# Mutations in a minibinder against a *Capitella teleta* C-type lectin domain

The starting design is a 67-residue minibinder modelled against a C-type lectin domain-containing protein from *Capitella teleta*. All structures and outcomes described here are computed, not measured.

Target sequence: MGGSCYLINHDKLTWEEARENCKDVDADLASITGTNDQSYITALVKSMTGSSSYWTGGNDLDQESGWKWSDGSPFAYFYWADGEPNDAGGEEWCIEVETGKDAKWNDHHCTEPRASICKKSGV

Starting binder sequence: LIWYKQPFSPKEMIIDRIEMLLAEKGYMYTPEGQWVDENYNEFDIGEGLVYQTEEELKELLEKAKNL

Predicted structure:
Amino acid sequence: MGGSCYLINHDKLTWEEARENCKDVDADLASITGTNDQSYITALVKSMTGSSSYWTGGNDLDQESGWKWSDGSPFAYFYWADGEPNDAGGEEWCIEVETGKDAKWNDHHCTEPRASICKKSGV
Amino acid sequence: LIWYKQPFSPKEMIIDRIEMLLAEKGYMYTPEGQWVDENYNEFDIGEGLVYQTEEELKELLEKAKNL
Repeated sequence: MGGSCYLINHDKLTWEEARENCKDVDADLASITGTNDQSYITALVKSMTGSSSYWTGGNDLDQESGWKWSDGSPFAYFYWADGEPNDAGGEEWCIEVETGKDAKWNDHHCTEPRASICKKSGV
Repeated sequence: LIWYKQPFSPKEMIIDRIEMLLAEKGYMYTPEGQWVDENYNEFDIGEGLVYQTEEELKELLEKAKNL
């Protein structure tokens, strides 16, 4: 029982819409809490076609608490792309992974539509 | 719907446990690939956890438990 299960949604949705889709299948947007999570997600999204950016559960919606994972996992691991996070625009920010950057993280406006990654405990 | 199951291995399980313990003990992962506490003291992971043997990982796990 070492790992989790992941679902890739290629429909382009805002972060909140994407989270609701994950919740509808008893999951949440994916957390990345260590090197194994990152390695697996990297391989997974790079094997896909049709989408280049994917929402994760990473967000700064509470603005006073800093970055967090929507599933409540500890936020101590990070894999930001060079120059990120850049907080351009001073609005609500969410974390996406980009296939063109080896699935490194980028902060992006939570209202922009993206593909998404759901995660739940493995069965 | 197609669910993709992350594979399990004994080494991966130990790595996950080490990193979870470090996070619980207040360590954070730096852009340079190091785990450091709030005073920037490093938890020594050599060249990286993925390059350790299973036996070396078990030793690191015991060190992490004792932080």

The binder's N-terminal loop runs along a target strand, pairing its backbone with target Ser4 and Tyr6, while binder Trp3 rests against target Cys5, Tyr6, Leu7, Val25 and Lys120. The binder's first helix meets target Gly34 to Asn36, and its strands reach target Ala76 and Tyr77. Each mutant is built on and compared with the reference, the best design so far.

## E19V

Binder Glu19, in the first helix, lies against target Gly34 and Thr35, hydrogen-bonding to the threonine's backbone and side chain. For E19V, the predicted binding verdict is strongly unfavorable. The mutant cannot be placed reliably, perhaps because valine cannot form those bonds.

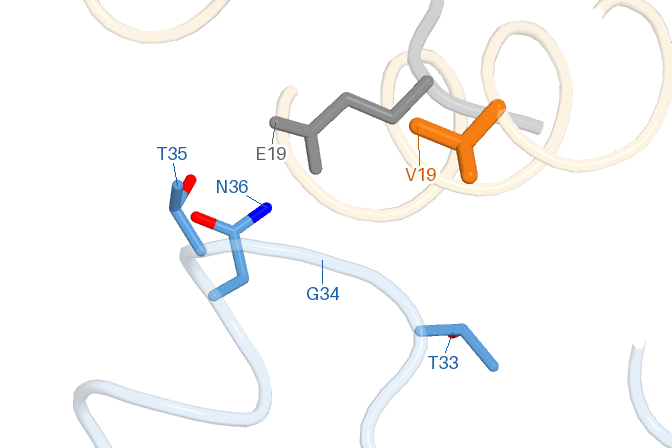
E19V beside target Thr33 to Asn36, with the old side chain gray, the new one orange and target residues blue. Only one of the repeated predictions is pictured each time, with dashes for its possible hydrogen bonds; the discussion ignores those that don't recur across predictions.

## P31Y

Binder Pro31 sits in a loop with no consistent target contact. The P31Y variant is predicted to bind about as strongly as the reference. Tyrosine finds no lasting partner either, so the reference stays.

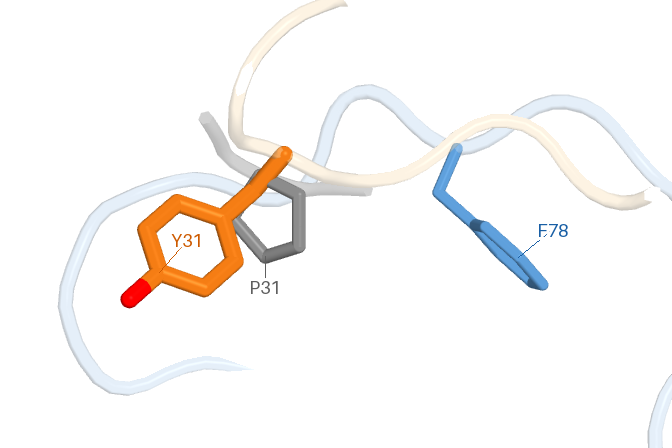
P31Y with target Phe78.

## M28P

Binder Met28, in the first strand, grazes target Phe75 and Ala76. The M28P mutant should, by prediction, bind much as the reference does. Proline makes no stable contact, and binder Tyr29 trades its backbone bond with target Ala76 for packing on target Phe78. These changes may offset each other, and the mutation is not kept.

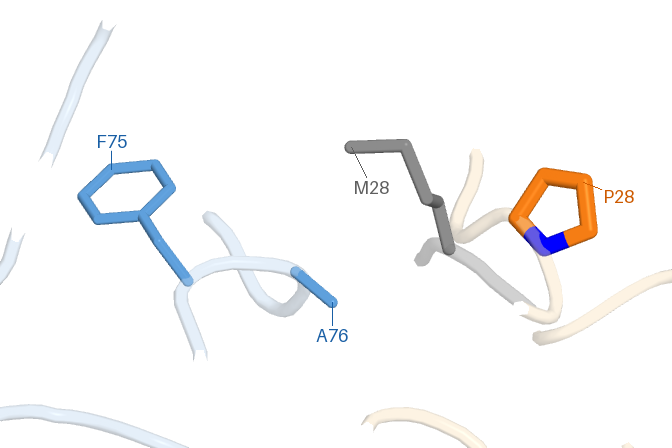
M28P with target Phe75 and Ala76.

## E12P

Binder Glu12, in the first helix, contacts target Asn36 and hydrogen-bonds to it through its own backbone. The computed verdict on E12P is unfavorable. No dependable pose emerges. Proline lacks an amide hydrogen and restricts the backbone, either of which could disturb this contact.

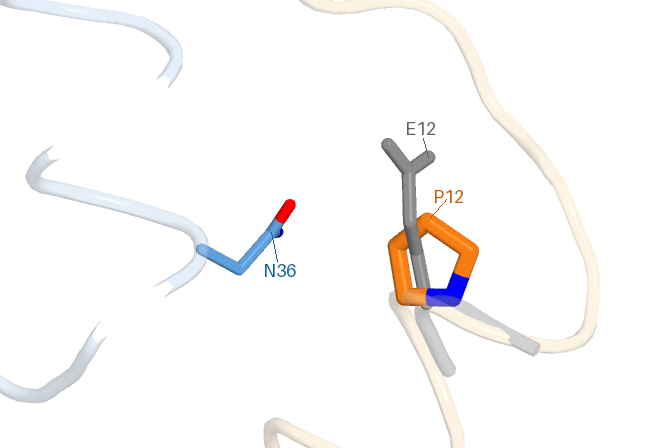
E12P with target Asn36.

## D16S/E19D

Binder Asp16 brushes target Gly2 and Asn36, and Glu19, a helical turn away, bonds to target Thr35. The D16S/E19D variant is expected to bind less strongly. Ser16 only skims target Asn36, and Asp19 touches target Gly34 without bonding to Thr35, although binder Tyr29 now reaches that threonine. The lost bonds are a plausible cause, but the pair does not separate the mutations.

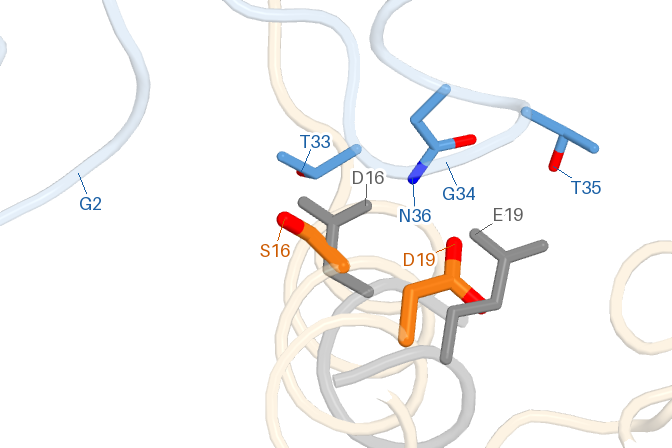
D16S/E19D with target Gly2 and Thr33 to Asn36.

## E19D

Here binder Glu19, the partner of target Gly34 and Thr35, is changed alone. The E19D mutant is modelled to bind less avidly than the reference. Aspartate bonds to the backbone of target Thr35 but loses the side-chain bond and the packing. It has the same charge, so its shorter reach is the likely problem.

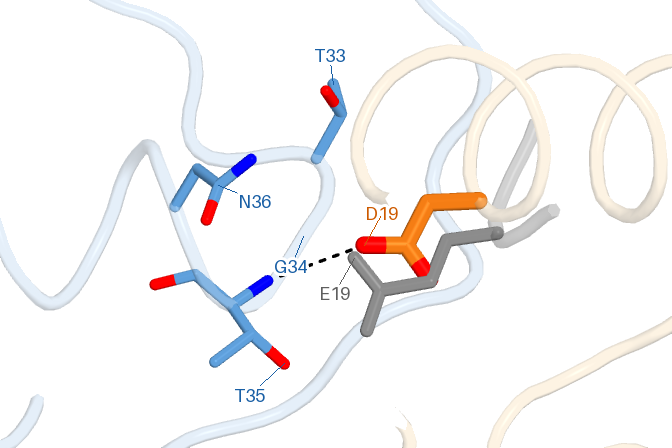
E19D with target Thr33 to Asn36.

## E19M

Methionine replaces binder Glu19 at its hydrogen-bonded site on target Thr35. Looking at E19M, the predicted verdict is strongly unfavorable. The binding pose becomes uncertain. Methionine is about as long as glutamate, suggesting that reach is insufficient without the carboxylate.

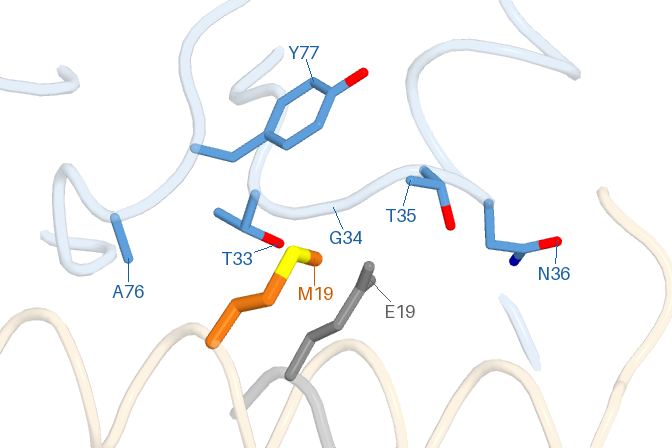
E19M with target Thr33 to Asn36, Ala76 and Tyr77.

## Y4F

Binder Tyr4 pairs its backbone with target Tyr6 and lies against target Leu44 and Met48. The Y4F variant is expected to bind about as strongly. Phenylalanine preserves these contacts, so the hydroxyl appears dispensable on this hydrophobic patch. The reference keeps tyrosine.

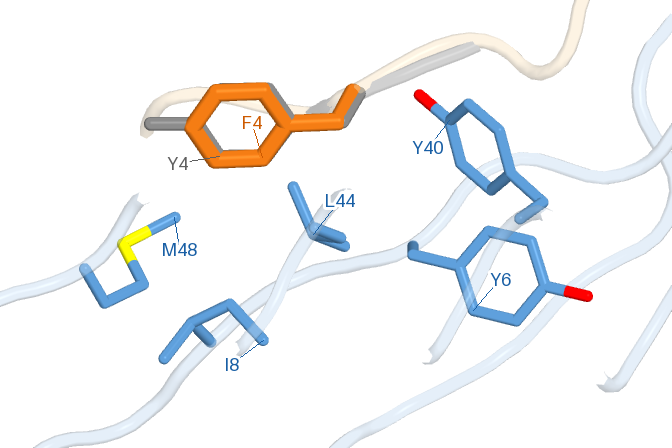
Y4F with target Tyr6, Ile8, Tyr40, Leu44 and Met48.

## E19H

Histidine takes the place of binder Glu19 against target Gly34 and Thr35. The E19H mutant is predicted to bind far less avidly. Its position on the target is unresolved. Histidine can hydrogen-bond, but its ring probably cannot reproduce glutamate's geometry or charge.

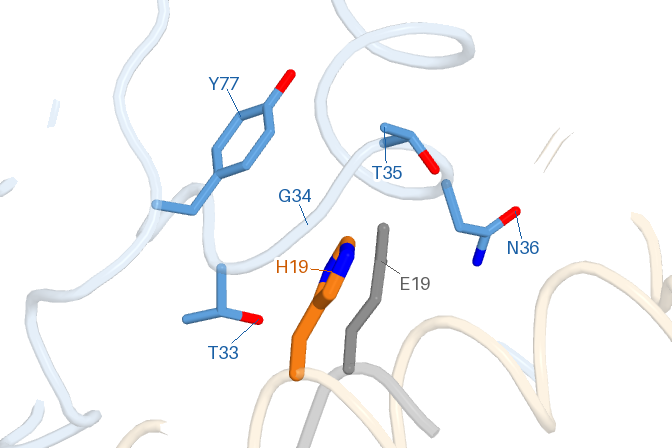
E19H with target Thr33 to Asn36 and Tyr77.

## Y29A

Binder Tyr29 pairs its backbone with target Ala76 and rests on target Tyr77. For Y29A, the computed verdict is neutral. Alanine retains both interactions, implying that the main chain matters more here than the ring. The reference is unchanged.

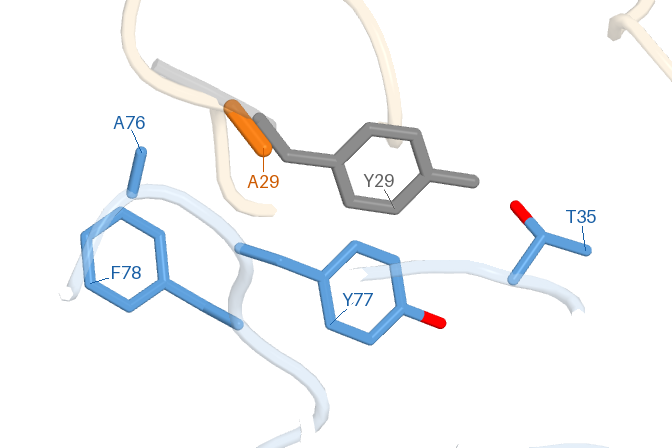
Y29A with target Thr35, Ala76, Tyr77 and Phe78.

## I2V/E12P

Binder Ile2 lightly touches target Tyr6 and Leu7, while Glu12 bonds through its backbone to target Asn36. The I2V/E12P variant is predicted to bind less strongly. The complex has no trustworthy arrangement, as with E12P alone, so proline may be sufficient explanation.

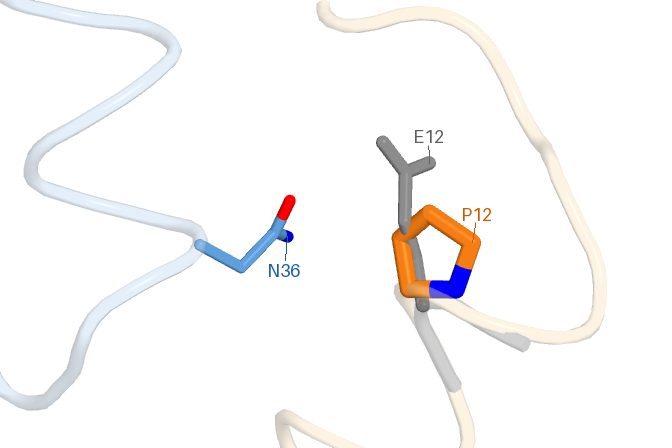
E12P with target Asn36.

## F8Y/P31N

Binder Phe8 rests on target Gly2, and Pro31 has no regular partner. The F8Y/P31N mutant is expected to bind far more avidly, and it becomes the reference. Tyr8 spreads across target Met1, Gly2 and Gly3, while Asn31 lies against target Trp80 and hydrogen-bonds to its backbone. Glycines leave a flat surface for a ring, and asparagine's amide suits exposed backbone. Either mutation or both could supply the gain.

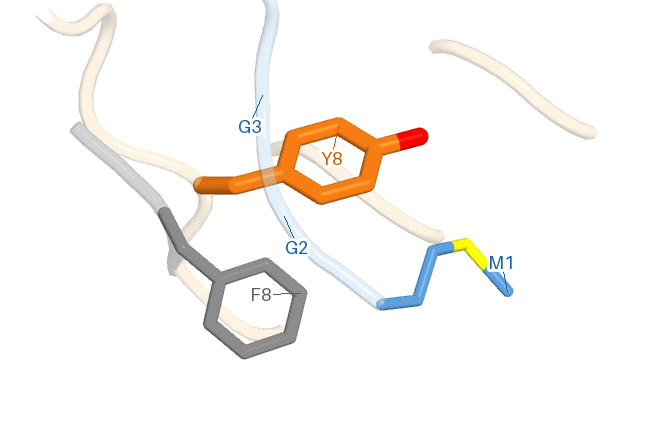
F8Y with target Met1, Gly2 and Gly3.

## K5W/M28F

Binder Lys5 contacts target Cys5 and bonds through its backbone to target Tyr40, and Met28 now rests on target Phe78. Looking at K5W/M28F, the predicted verdict is strongly unfavorable. Trp5 keeps only the Cys5 contact, while Phe28 adds target Ala76. Binder Tyr8 and Met20 gain packing, but Gln6 and Asp16 lose hydrogen bonds to target Asn36, and Pro7 leaves target Tyr40. Added bulk may displace the binder, though neither mutation is isolated.

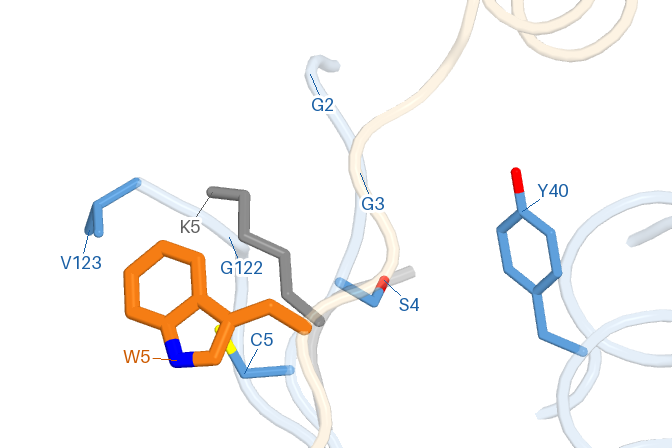
K5W with target Gly2 to Cys5, Tyr40 and Val123.

## Y8R

Binder Tyr8 covers target Met1 to Gly3. The Y8R variant is modelled to bind much less strongly. Arginine turns to target Asn36 and forms a salt bridge with target Asp37, while binder Gln6 and Pro7 lose packing on target Tyr6 and Tyr40, respectively. The ion pair, even with new packing by binder Met20 and Trp35, apparently cannot replace a ring on the target's N-terminus.

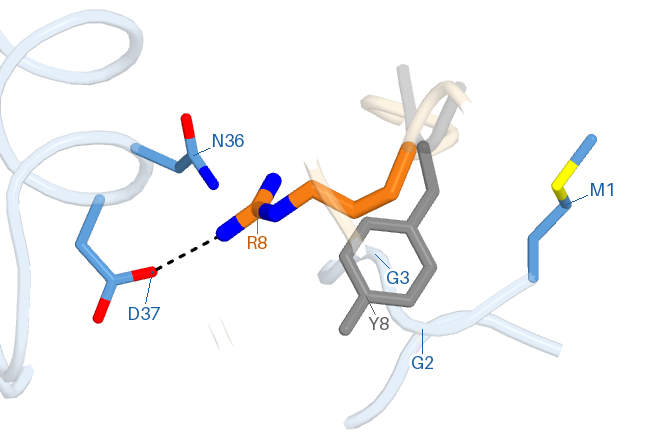
Y8R with target Met1 to Gly3, Asn36 and Asp37.

## A23I

Binder Ala23, in the first helix, only just reaches target Ala76. The A23I mutant is predicted to bind more avidly and becomes the reference. Isoleucine settles against target Pro74 and Ala76, probably filling a nonpolar space that alanine leaves open.

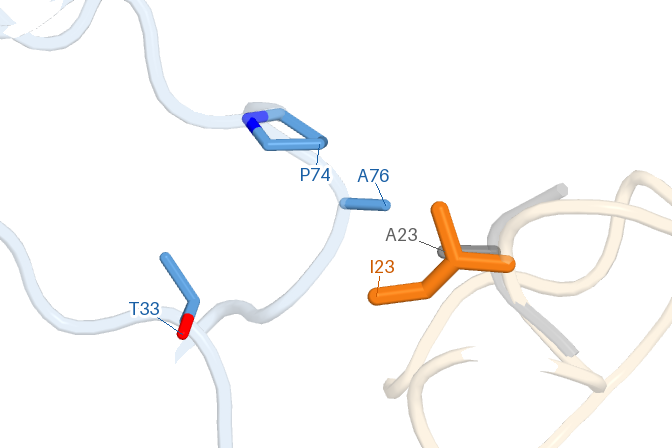
A23I with target Thr33, Pro74 and Ala76.

## Q6T/N31H

Binder Gln6 contacts target Gly2, Tyr6 and Tyr40 and bonds to the backbones of target Ser4 and Asn36, while Asn31 bonds to target Trp80. For Q6T/N31H, the computed verdict is unfavorable. Thr6 adds a bond to target Ser4 but misses Asn36, and His31 merely grazes target Phe78 and Trp80. Binder Asp16 also releases the target's N-terminus, although Ile15 gains target Thr35. Losing either amide could explain the decline.

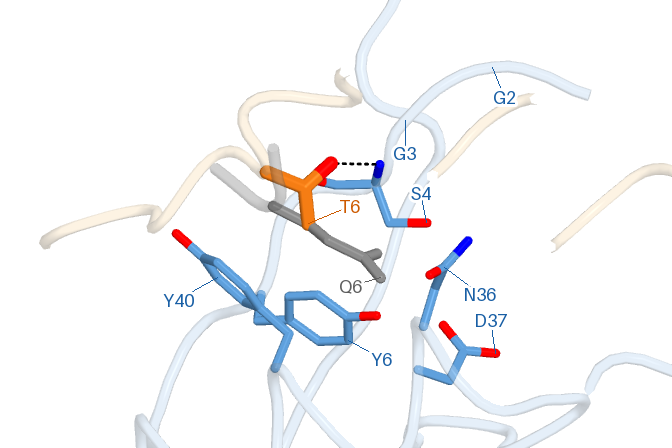
Q6T with target Gly2 to Ser4, Tyr6, Asn36 and Tyr40.

## I23Y

Binder Ile23 sits against target Pro74 and Ala76. The I23Y variant is expected to bind less strongly. Tyrosine touches the same residues, so the contacts do not explain the result. Its larger, more polar side chain may fit less well.

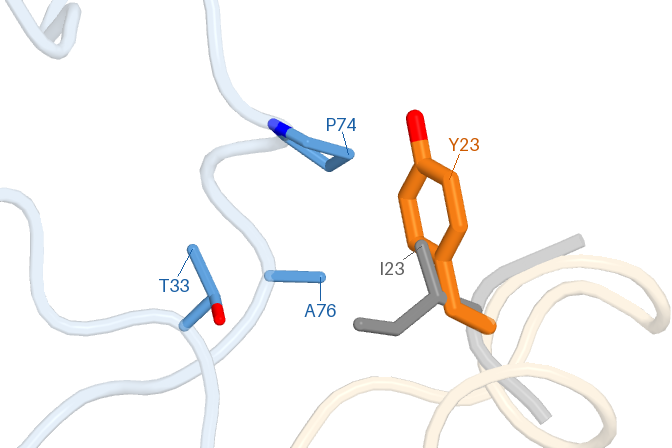
I23Y with target Thr33, Pro74 and Ala76.

## P7R

Binder Pro7, in the N-terminal loop, leans on target Tyr40. The P7R mutant is predicted to bind more avidly and becomes the reference. Arginine only brushes target Gly2, but binder Tyr4 now meets target Tyr40, and Gln6 gains packing on target Gly3 and another bond to the backbone of target Ser4. Binder Lys5 loses its bond to Tyr40, and Asp16 leaves target Met1 and Gly2. The benefit may come from letting the loop resettle once proline is removed.

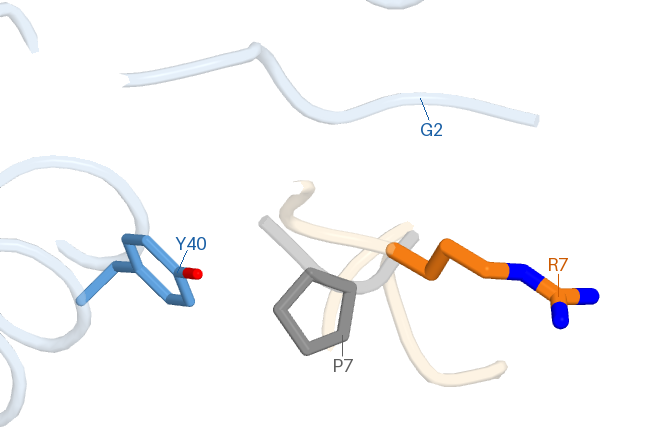
P7R with target Gly2 and Tyr40.

## The final design

The best design carries P7R/F8Y/A23I/P31N. Its interface is modelled with confidence, and it is predicted to bind far better than the starting design.

Final binder sequence: LIWYKQRYSPKEMIIDRIEMLLIEKGYMYTNEGQWVDENYNEFDIGEGLVYQTEEELKELLEKAKNL

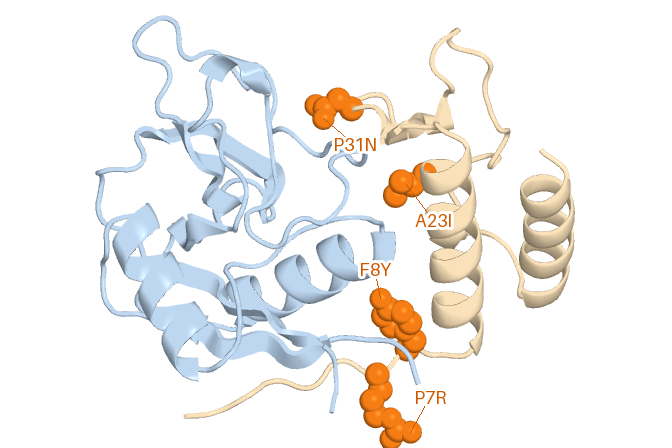
The final complex, with the target pale blue, the binder pale orange and the side chains that differ from the start as orange spheres.

## What the target wants from a binder

The predictions favor an N-terminal loop paired with target Ser4 and Tyr6, with an aromatic ring, tyrosine or phenylalanine, at binder position 4 against target Leu44 and Met48. Binder Trp3 is also well packed, though untested. Position 8 suits a ring over the target's glycines, and position 7 does better with arginine than proline, probably indirectly.

In the helix, the predictions favor glutamate at binder position 19 for target Thr35, over every replacement tried, and a medium-sized aliphatic residue at 23 for target Pro74 and Ala76. Binder position 29 appears to contribute mainly backbone. Amides at binder positions 6 and 31 reach the backbones of target Asn36 and Trp80, although their value is seen only in double mutants.

The changes to avoid in the binder are proline at 12, arginine at 8, tyrosine at 23, substitutions at 19, and the pairs K5W/M28F and Q6T/N31H.